A binder for this site on a CTAG/Pcc1 family protein from Mycenaceae had to deal with mixed chemistry. The target's helices exposed isoleucine, leucine, valine and phenylalanine side chains among charged and polar ones. Covering nonpolar groups is generally favorable, but stripping water from their polar neighbors is costly unless the binder supplies new partners.

The target sequence, possibly a single domain of the protein, was: MSSDPDWHTITIRIPFASAKHALIAMQAIQVDAELQPHAVKRTLSVEEDVLIATFDTLTVRLARLTVNSFLENVDLVVRTLQEFGPQADHRPS

The binder, a 115-residue nanobody (VHH), started as: QLQLVESGGGLVQAGGSMRLSCAASRNIANLVMGWHRQAPGKQRELVAKILADLTGYADSVKGRFTISRDNTKNTVYLQMNSLKVEDTAVYYCAAEKISTRQEYWGQGTQVTVSS

The two are predicted to dock like this:
């Protein structure tokens, strides 16, 4: 009857100081290969200053693990961006 | 797997200018690119770095050196103006992948500034 799988979908939005910073983050994170492509699908996009990540996973446990890994990579990108000197806008992201 | 090839070095008089190039074998848009230098008997030091449009410089070269990139050519440049004898060194192009901190290095190009 149903043509759709019962996947869990989570969308996360991360604001950055600028569209440039959001694009840098997306590009840096996109190079990481997905470990379980049959059970997790991750989509990254940028709208204005916001990095948008959508996760489709077979289980809630996979959602938690994948989201945590993504947030760790966001932290690394933010720290790297800070190494290029003072940001014009130091708002939290 | 990532190859970096520097070019543009050589001999130049003090006060002169020189542009170094670093050609990459694949896309560098998401890497931290940089130039380092090592003078004889000294430790290697960072000269300049770039990520997208963000740049950073060592104090010793601020105002004289400019790092830039051309994404369509996978190439990073170092424009060196007002050169001094103390700028004499082997200049290395470097790349860093943010998520793993993995580094890639070129073989270097000699810059010699004569008085």
């Amino acid at each position: 009857m149903s043509s759709d799988p019962d996947w869990h979908t989570i969308t996360i939005r991360i604001p950055f100081a600028s569209a440039k910073h959001a694009l840098i983050a997306m590009q840096a994170i996109q190079v990481d290969a997905e470990l379980q492509p049959h059970a997790v699908k991750r989509t990254l996009s940028v709208e204005e200053d916001v990095l948008i990540a959508t996760f489709d996973t077979l289980t809630v446990r996979l959602a938690r693990l994948t989201v945590n890994s993504f947030l760790e990579n966001v932290d690394l990108v933010v720290r790297t961006l800070q190494e290029f000197g003072p940001q014009a806008d130091h708002r939290p992201s | 797997q990532l190859q970096l090839v520097e070019s543009g070095g050589g001999l130049v008089q003090a006060g002169g200018s020189m542009r170094l190039s670093c050609a990459a074998s694949r896309n560098i848009a998401n890497l931290v690119m940089g130039w380092h230098r090592q003078a004889p008997g000294k430790q290697r030091e960072l000269v300049a770095k770039i990520l997208a449009d963000l740049t950073g410089y060592a104090d010793s070269v601020k105002g004289r050196f400019t790092i830039s990139r051309d994404n369509t050519k996978n190439t990073v440049y170092l424009q060196m103006n007002s050169l001094k004898v103390e700028d004499t060194a082997v200049y290395y192009c470097a790349a860093e992948k943010i998520s793993t901190r993995q580094e890639y290095w070129g073989q270097g190009t000699q810059v010699t500034v004569s008085s």

All structures here were predicted, and all outcomes were computed from their interfaces rather than measured. Residues are numbered sequentially along each chain, not by an antibody scheme.

At the start, the binder's CDR2 loop lay against target K20, I24, E83 and F84. CDR1 met target Q27 and V31, and CDR3 reached target D32, L76, V77 and T80. Each design made one replacement in the best sequence so far, called the reference, and was compared with it.

## Design 1: N30H

Replacing N30 in CDR1 with histidine was expected to enhance affinity. Asparagine had rested against target Q27 and V31, and histidine kept the same partners. Its flat ring may have covered the valine better while remaining polar enough to suit the glutamine. N30H was carried forward.

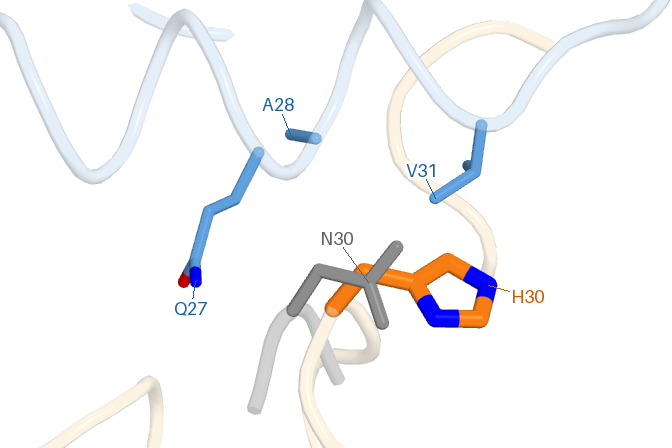
N30H is shown with the old side chain in gray, the new one in orange, and target Q27, A28 and V31 in blue. Here and below, any dashes link polar atoms that lie close in one sampled model; the discussion ignores those that don't recur across predictions.

## Design 2: L51Y

The CDR2 replacement L51Y was expected to reduce affinity greatly. Leucine had sat against target I24 and F84, and tyrosine extended to target T80 and L81 as well. A plausible cost was the placement of its hydroxyl in largely nonpolar surroundings, without a partner to make up for lost water. The reference kept L51.

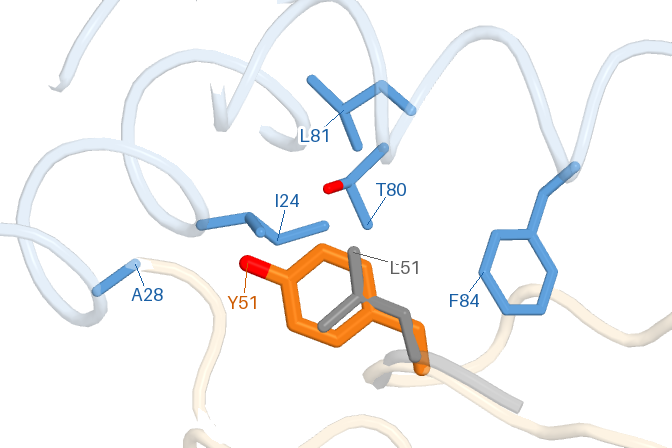
L51Y is shown among target I24, A28, T80, L81 and F84.

## Design 3: V32I

With V32I in CDR1, a reduction in affinity was expected. The binder's valine had touched target F84, whereas isoleucine met target T80 instead. The extra carbon may have exchanged a good fit against the aromatic ring for a poorer one against a more polar residue. Valine stayed.

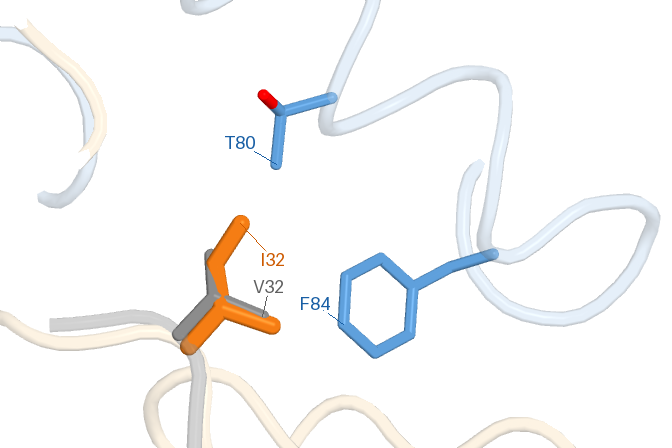
The binder's V32I appears beside target T80 and F84.

## Design 4: L51G

Changing binder L51 to glycine was expected to reduce affinity sharply. Leucine had covered target I24 and F84, but the variant could not be placed reliably on the target, leaving its contacts unknown. Removing the side chain probably sacrificed nonpolar burial and may also have loosened CDR2. The replacement was dropped.

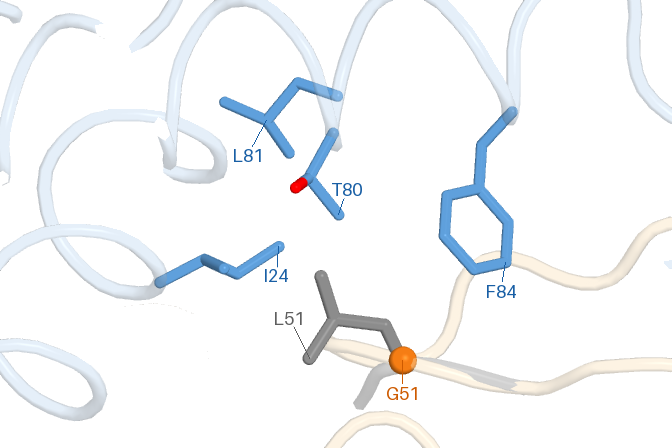
The L51G variant is laid onto the reference's pose, with target I24, T80, L81 and F84.

## Design 5: L54H

Histidine in place of L54 in CDR2 brought a large expected reduction in affinity. Leucine had lain against target I24, F84 and Q87, and no trustworthy binding arrangement emerged for the variant. Any explanation was therefore tentative, but a polar ring seemed a poor substitute beside the target's isoleucine and phenylalanine. L54 was retained.

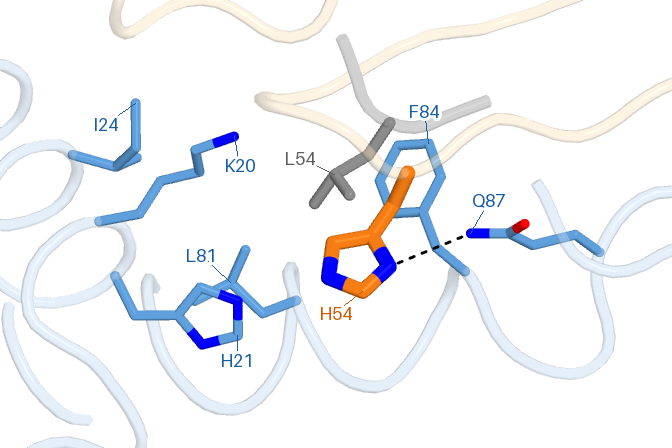
L54H is drawn with target K20, H21, I24, L81, F84 and Q87.

## Design 6: K97N

In CDR3, K97N was expected to leave affinity about the same. Lysine had formed a salt bridge with target D32, while asparagine found no lasting partner. Binder K49 also lost its hydrogen bond to the backbone of target E83. These interactions may have offered little net benefit, as often happens when water can satisfy the same groups. The reference was unchanged.

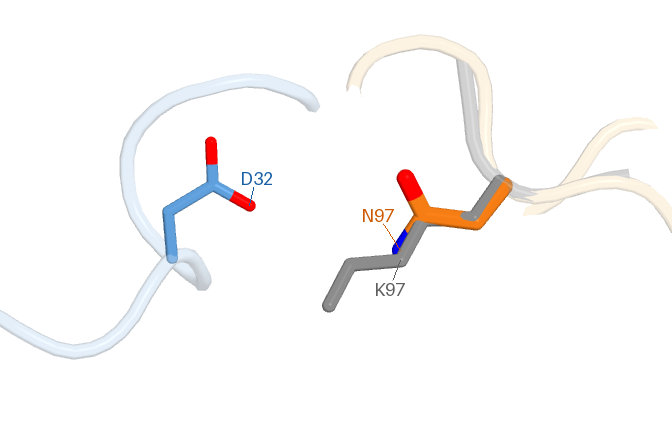
K97N is shown with target D32.

## Design 7: L54N

Asparagine at binder position 54 was expected to reduce affinity severely. Where leucine had contacted target I24, F84 and Q87, asparagine kept only F84. The binder shifted, and its K49 lost the backbone hydrogen bond to target E83 while its I98 left target T80. Because asparagine is roughly leucine's shape but polar, the result suggested that nonpolar character here helped seat the wider interface. Leucine stayed.

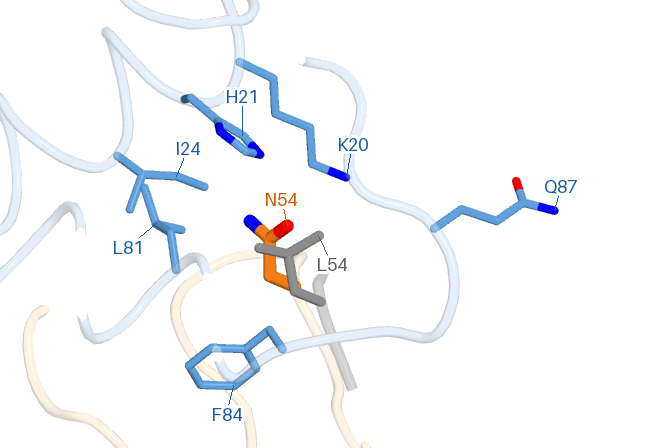
L54N appears with target K20, H21, I24, L81, F84 and Q87.

## Design 8: D53W

The replacement D53W in CDR2 was expected to reduce affinity. Aspartate had made a salt bridge with target K20. Tryptophan instead leaned on target K20 and I24, and binder L54 gained contact with target A88. The added packing apparently did not repay the loss of a complementary charge beside the lysine, so D53 was kept.

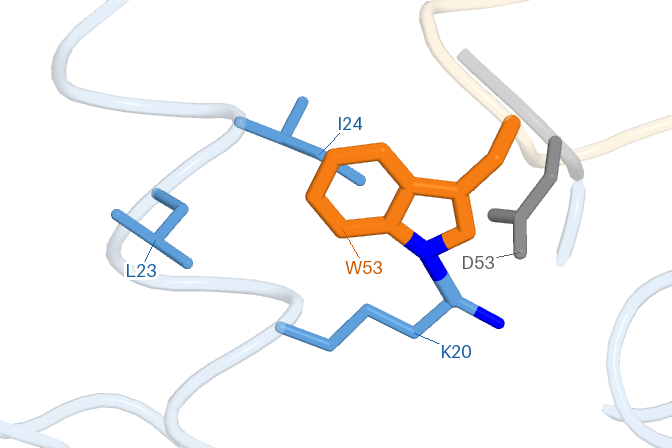
D53W is shown beside target K20, L23 and I24.

## Design 9: K49S

Shortening K49 in CDR2 to serine lowered the expected affinity. Lysine had lain along target E83 and F84, forming both a salt bridge and a backbone hydrogen bond with the glutamate. Serine touched only the phenylalanine. It probably lacked the reach and charge that let lysine serve an acidic residue and an aromatic one together. K49 remained.

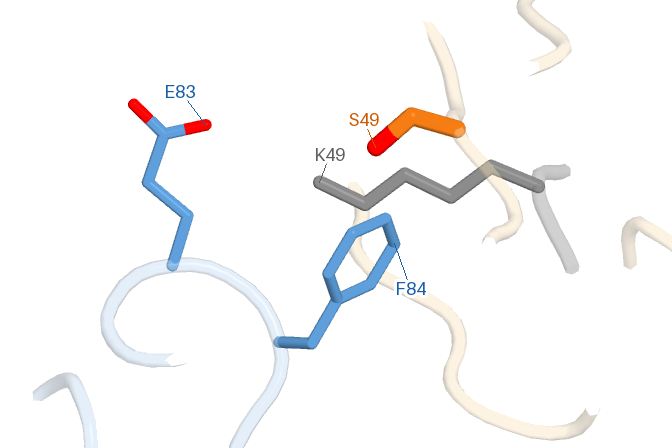
K49S is drawn next to target E83 and F84.

## Design 10: I98P

Proline in place of I98 in CDR3 was expected to enhance affinity. Isoleucine had contacted target L76, V77 and T80, whereas proline settled against target A28 and T80. Binder R101 gained a salt bridge with target E83 as binder K49 lost its own. Proline restricts the backbone, so it may have favored a loop shape suited to these helices, although that could not be separated from the altered contacts. I98P joined N30H in the reference.

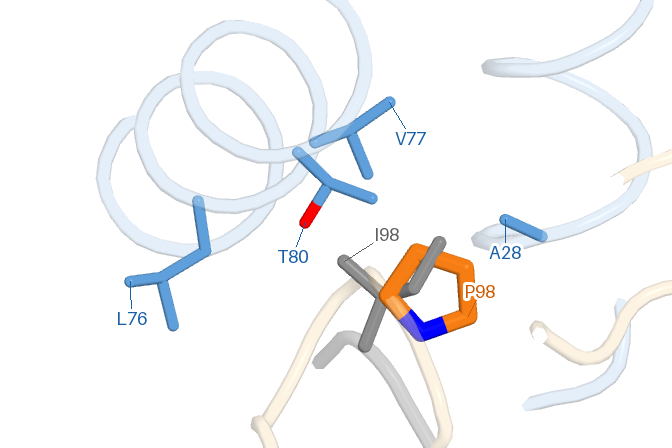
I98P is shown among target A28, L76, V77 and T80.

## Design 11: L51F

Phenylalanine at binder position 51 made no appreciable difference to expected affinity. It kept leucine's contacts with target I24 and F84 and added target T80 and L81. Binder K49 regained its salt bridge with target E83, while binder P98 lost touch with target A28.

Tyrosine had reached the same residues and fared far worse, which pointed to its hydroxyl rather than its ring as the problem. The comparison was imperfect, however, because the reference had since acquired P98. L51 was kept.

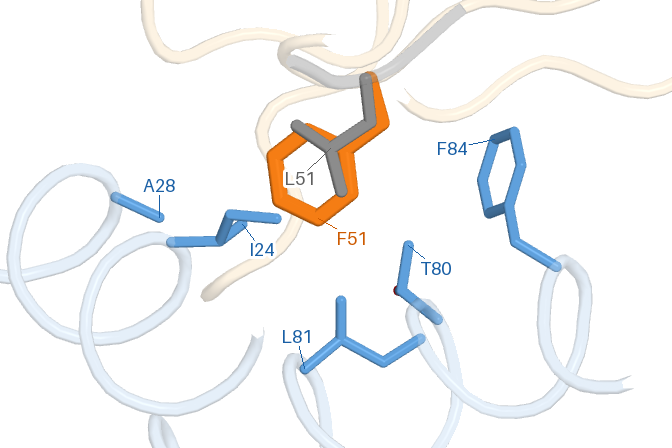
L51F appears with target I24, A28, T80, L81 and F84.

## Design 12: T100L

The CDR3 replacement T100L was expected to reduce affinity. Threonine had only grazed target L76, and leucine made similarly faint contact with target D32, N73 and L76. Such marginal contacts did not explain the loss. The reference retained T100.

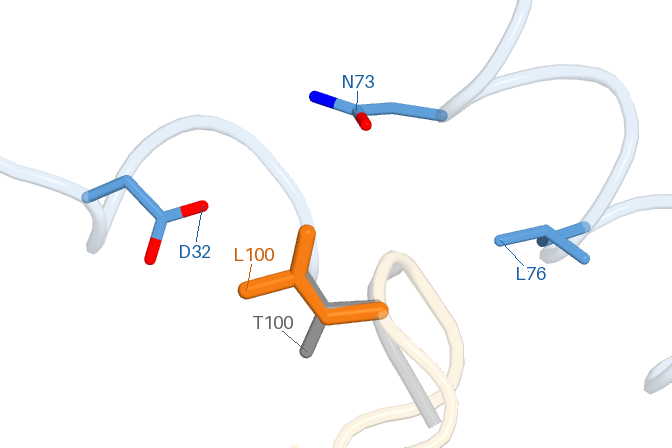
T100L is drawn with target D32, N73 and L76.

## Design 13: T55S

Affinity was expected to hold roughly steady with T55S in CDR2. Both threonine and serine merely brushed target F84, suggesting that threonine's methyl group contributed little. Elsewhere, binder K49 gained a salt bridge with target E83 and binder D53 came to rest against target K20, without a clear net benefit. The replacement was not carried forward.

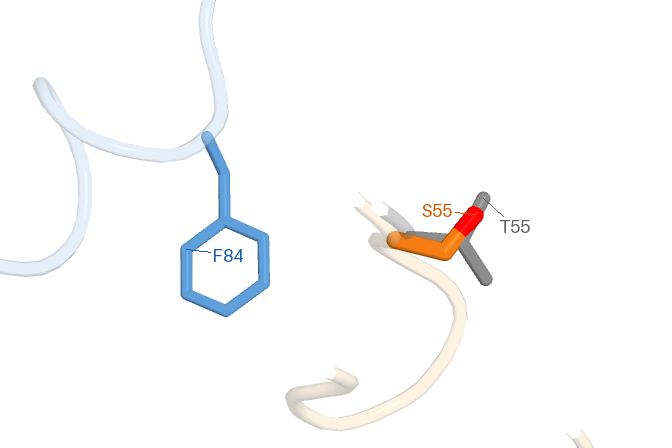
T55S is shown near target F84.

## Design 14: H30N

Returning binder H30 to asparagine was expected to reduce affinity. Histidine had contacted target Q27 and V31, but asparagine now reached only the glutamine. This agreed with the first design and supported the idea that the ring covered the target's valine better, with either isoleucine or proline at binder position 98. H30 stayed.

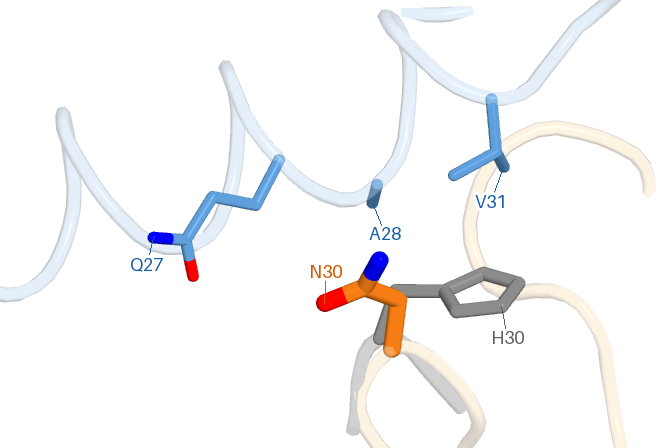
H30N appears beside target Q27, A28 and V31.

## Design 15: G56K

Introducing lysine at G56 in CDR2 was expected to enhance affinity. Glycine had scarcely reached target F84, whereas lysine lay against that ring and hydrogen-bonded to the backbone of target E83. Binder K49 gave up its own bond to that backbone and gained a salt bridge with the glutamate's side chain.

Binder V32 also lost contact with target F84, and binder R101 lost a hydrogen bond to target T80. The new packing and the division of work between the lysines apparently outweighed these losses. G56K entered the reference.

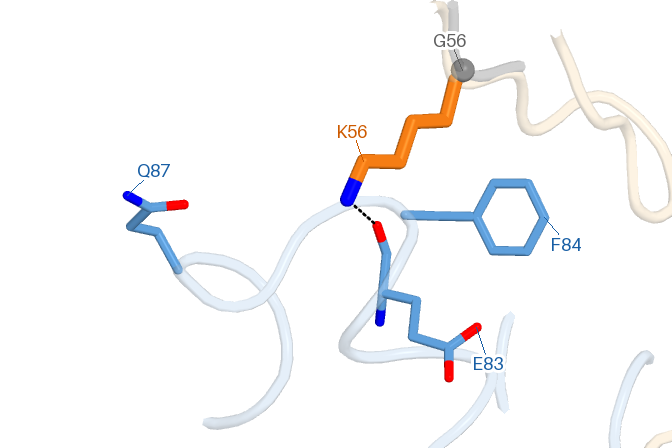
G56K is shown with target E83, F84 and Q87.

## Design 16: L54W

Exchanging binder L54 for tryptophan was expected to reduce affinity. Leucine had touched target I24 and F84, and tryptophan added target K20, H21, L81 and A88. Binder H30, P98 and S99 also gained contacts with target Q27, V77 and I29, respectively.

This broader footprint did not account for the decline. Tryptophan may have supplied the nonpolar surface that histidine and asparagine lacked, yet fitted less comfortably than leucine. L54 was retained.

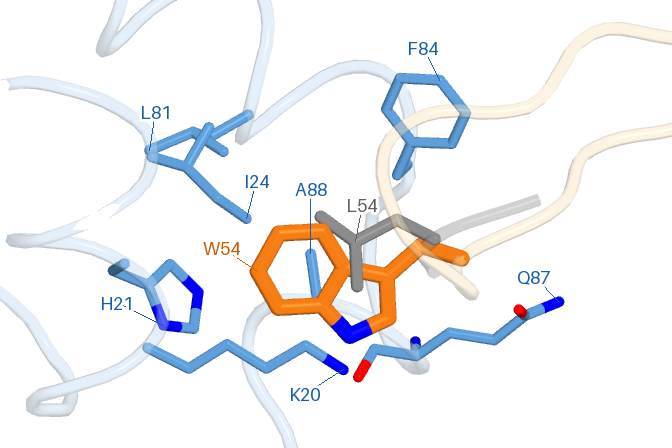
L54W is drawn among target K20, H21, I24, L81, F84, Q87 and A88.

## The resulting binder and the target's preferences

The best sequence was that of design 15, which combined N30H, I98P and G56K. It was expected to have greatly enhanced affinity relative to the start, and its interface was predicted with confidence.

Its sequence was: QLQLVESGGGLVQAGGSMRLSCAASRNIAHLVMGWHRQAPGKQRELVAKILADLTKYADSVKGRFTISRDNTKNTVYLQMNSLKVEDTAVYYCAAEKPSTRQEYWGQGTQVTVSS

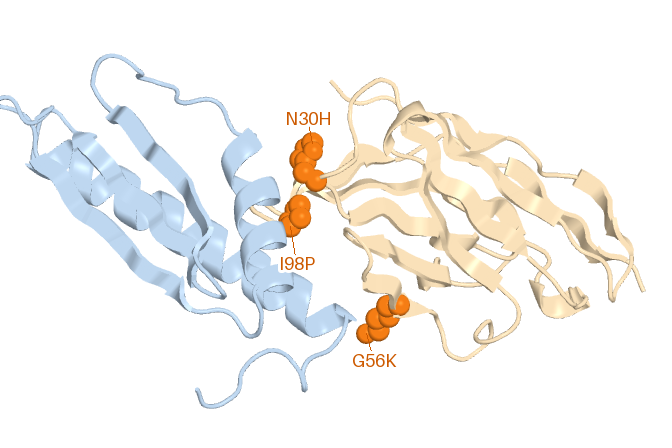
The whole complex is shown with the target in pale blue, the binder in pale orange, and the side chains introduced by N30H, G56K and I98P as orange spheres.

Above all, the predictions favored nonpolar side chains at binder positions 51 and 54, over target I24 and F84. Leucine suited both, and phenylalanine was tolerated at 51. Around this patch they favored complementary charges, with binder D53 facing target K20, and binder K49 and K56 reaching across target F84 to E83. Beyond CDR2, they preferred histidine at binder position 30 against target V31, valine at 32, and proline at 98 against target A28 and T80. Binder positions 55 and 97 each tolerated the one replacement tried.

The predictions weighed most heavily against glycine or tyrosine at binder position 51 and against polar histidine or asparagine at 54. They also disfavored serine at 49, tryptophan at 53 or 54, and leucine at 100. Touching more of the target did not reliably raise predicted affinity, which was best served by well-fitting nonpolar side chains at the center and matching charges around them.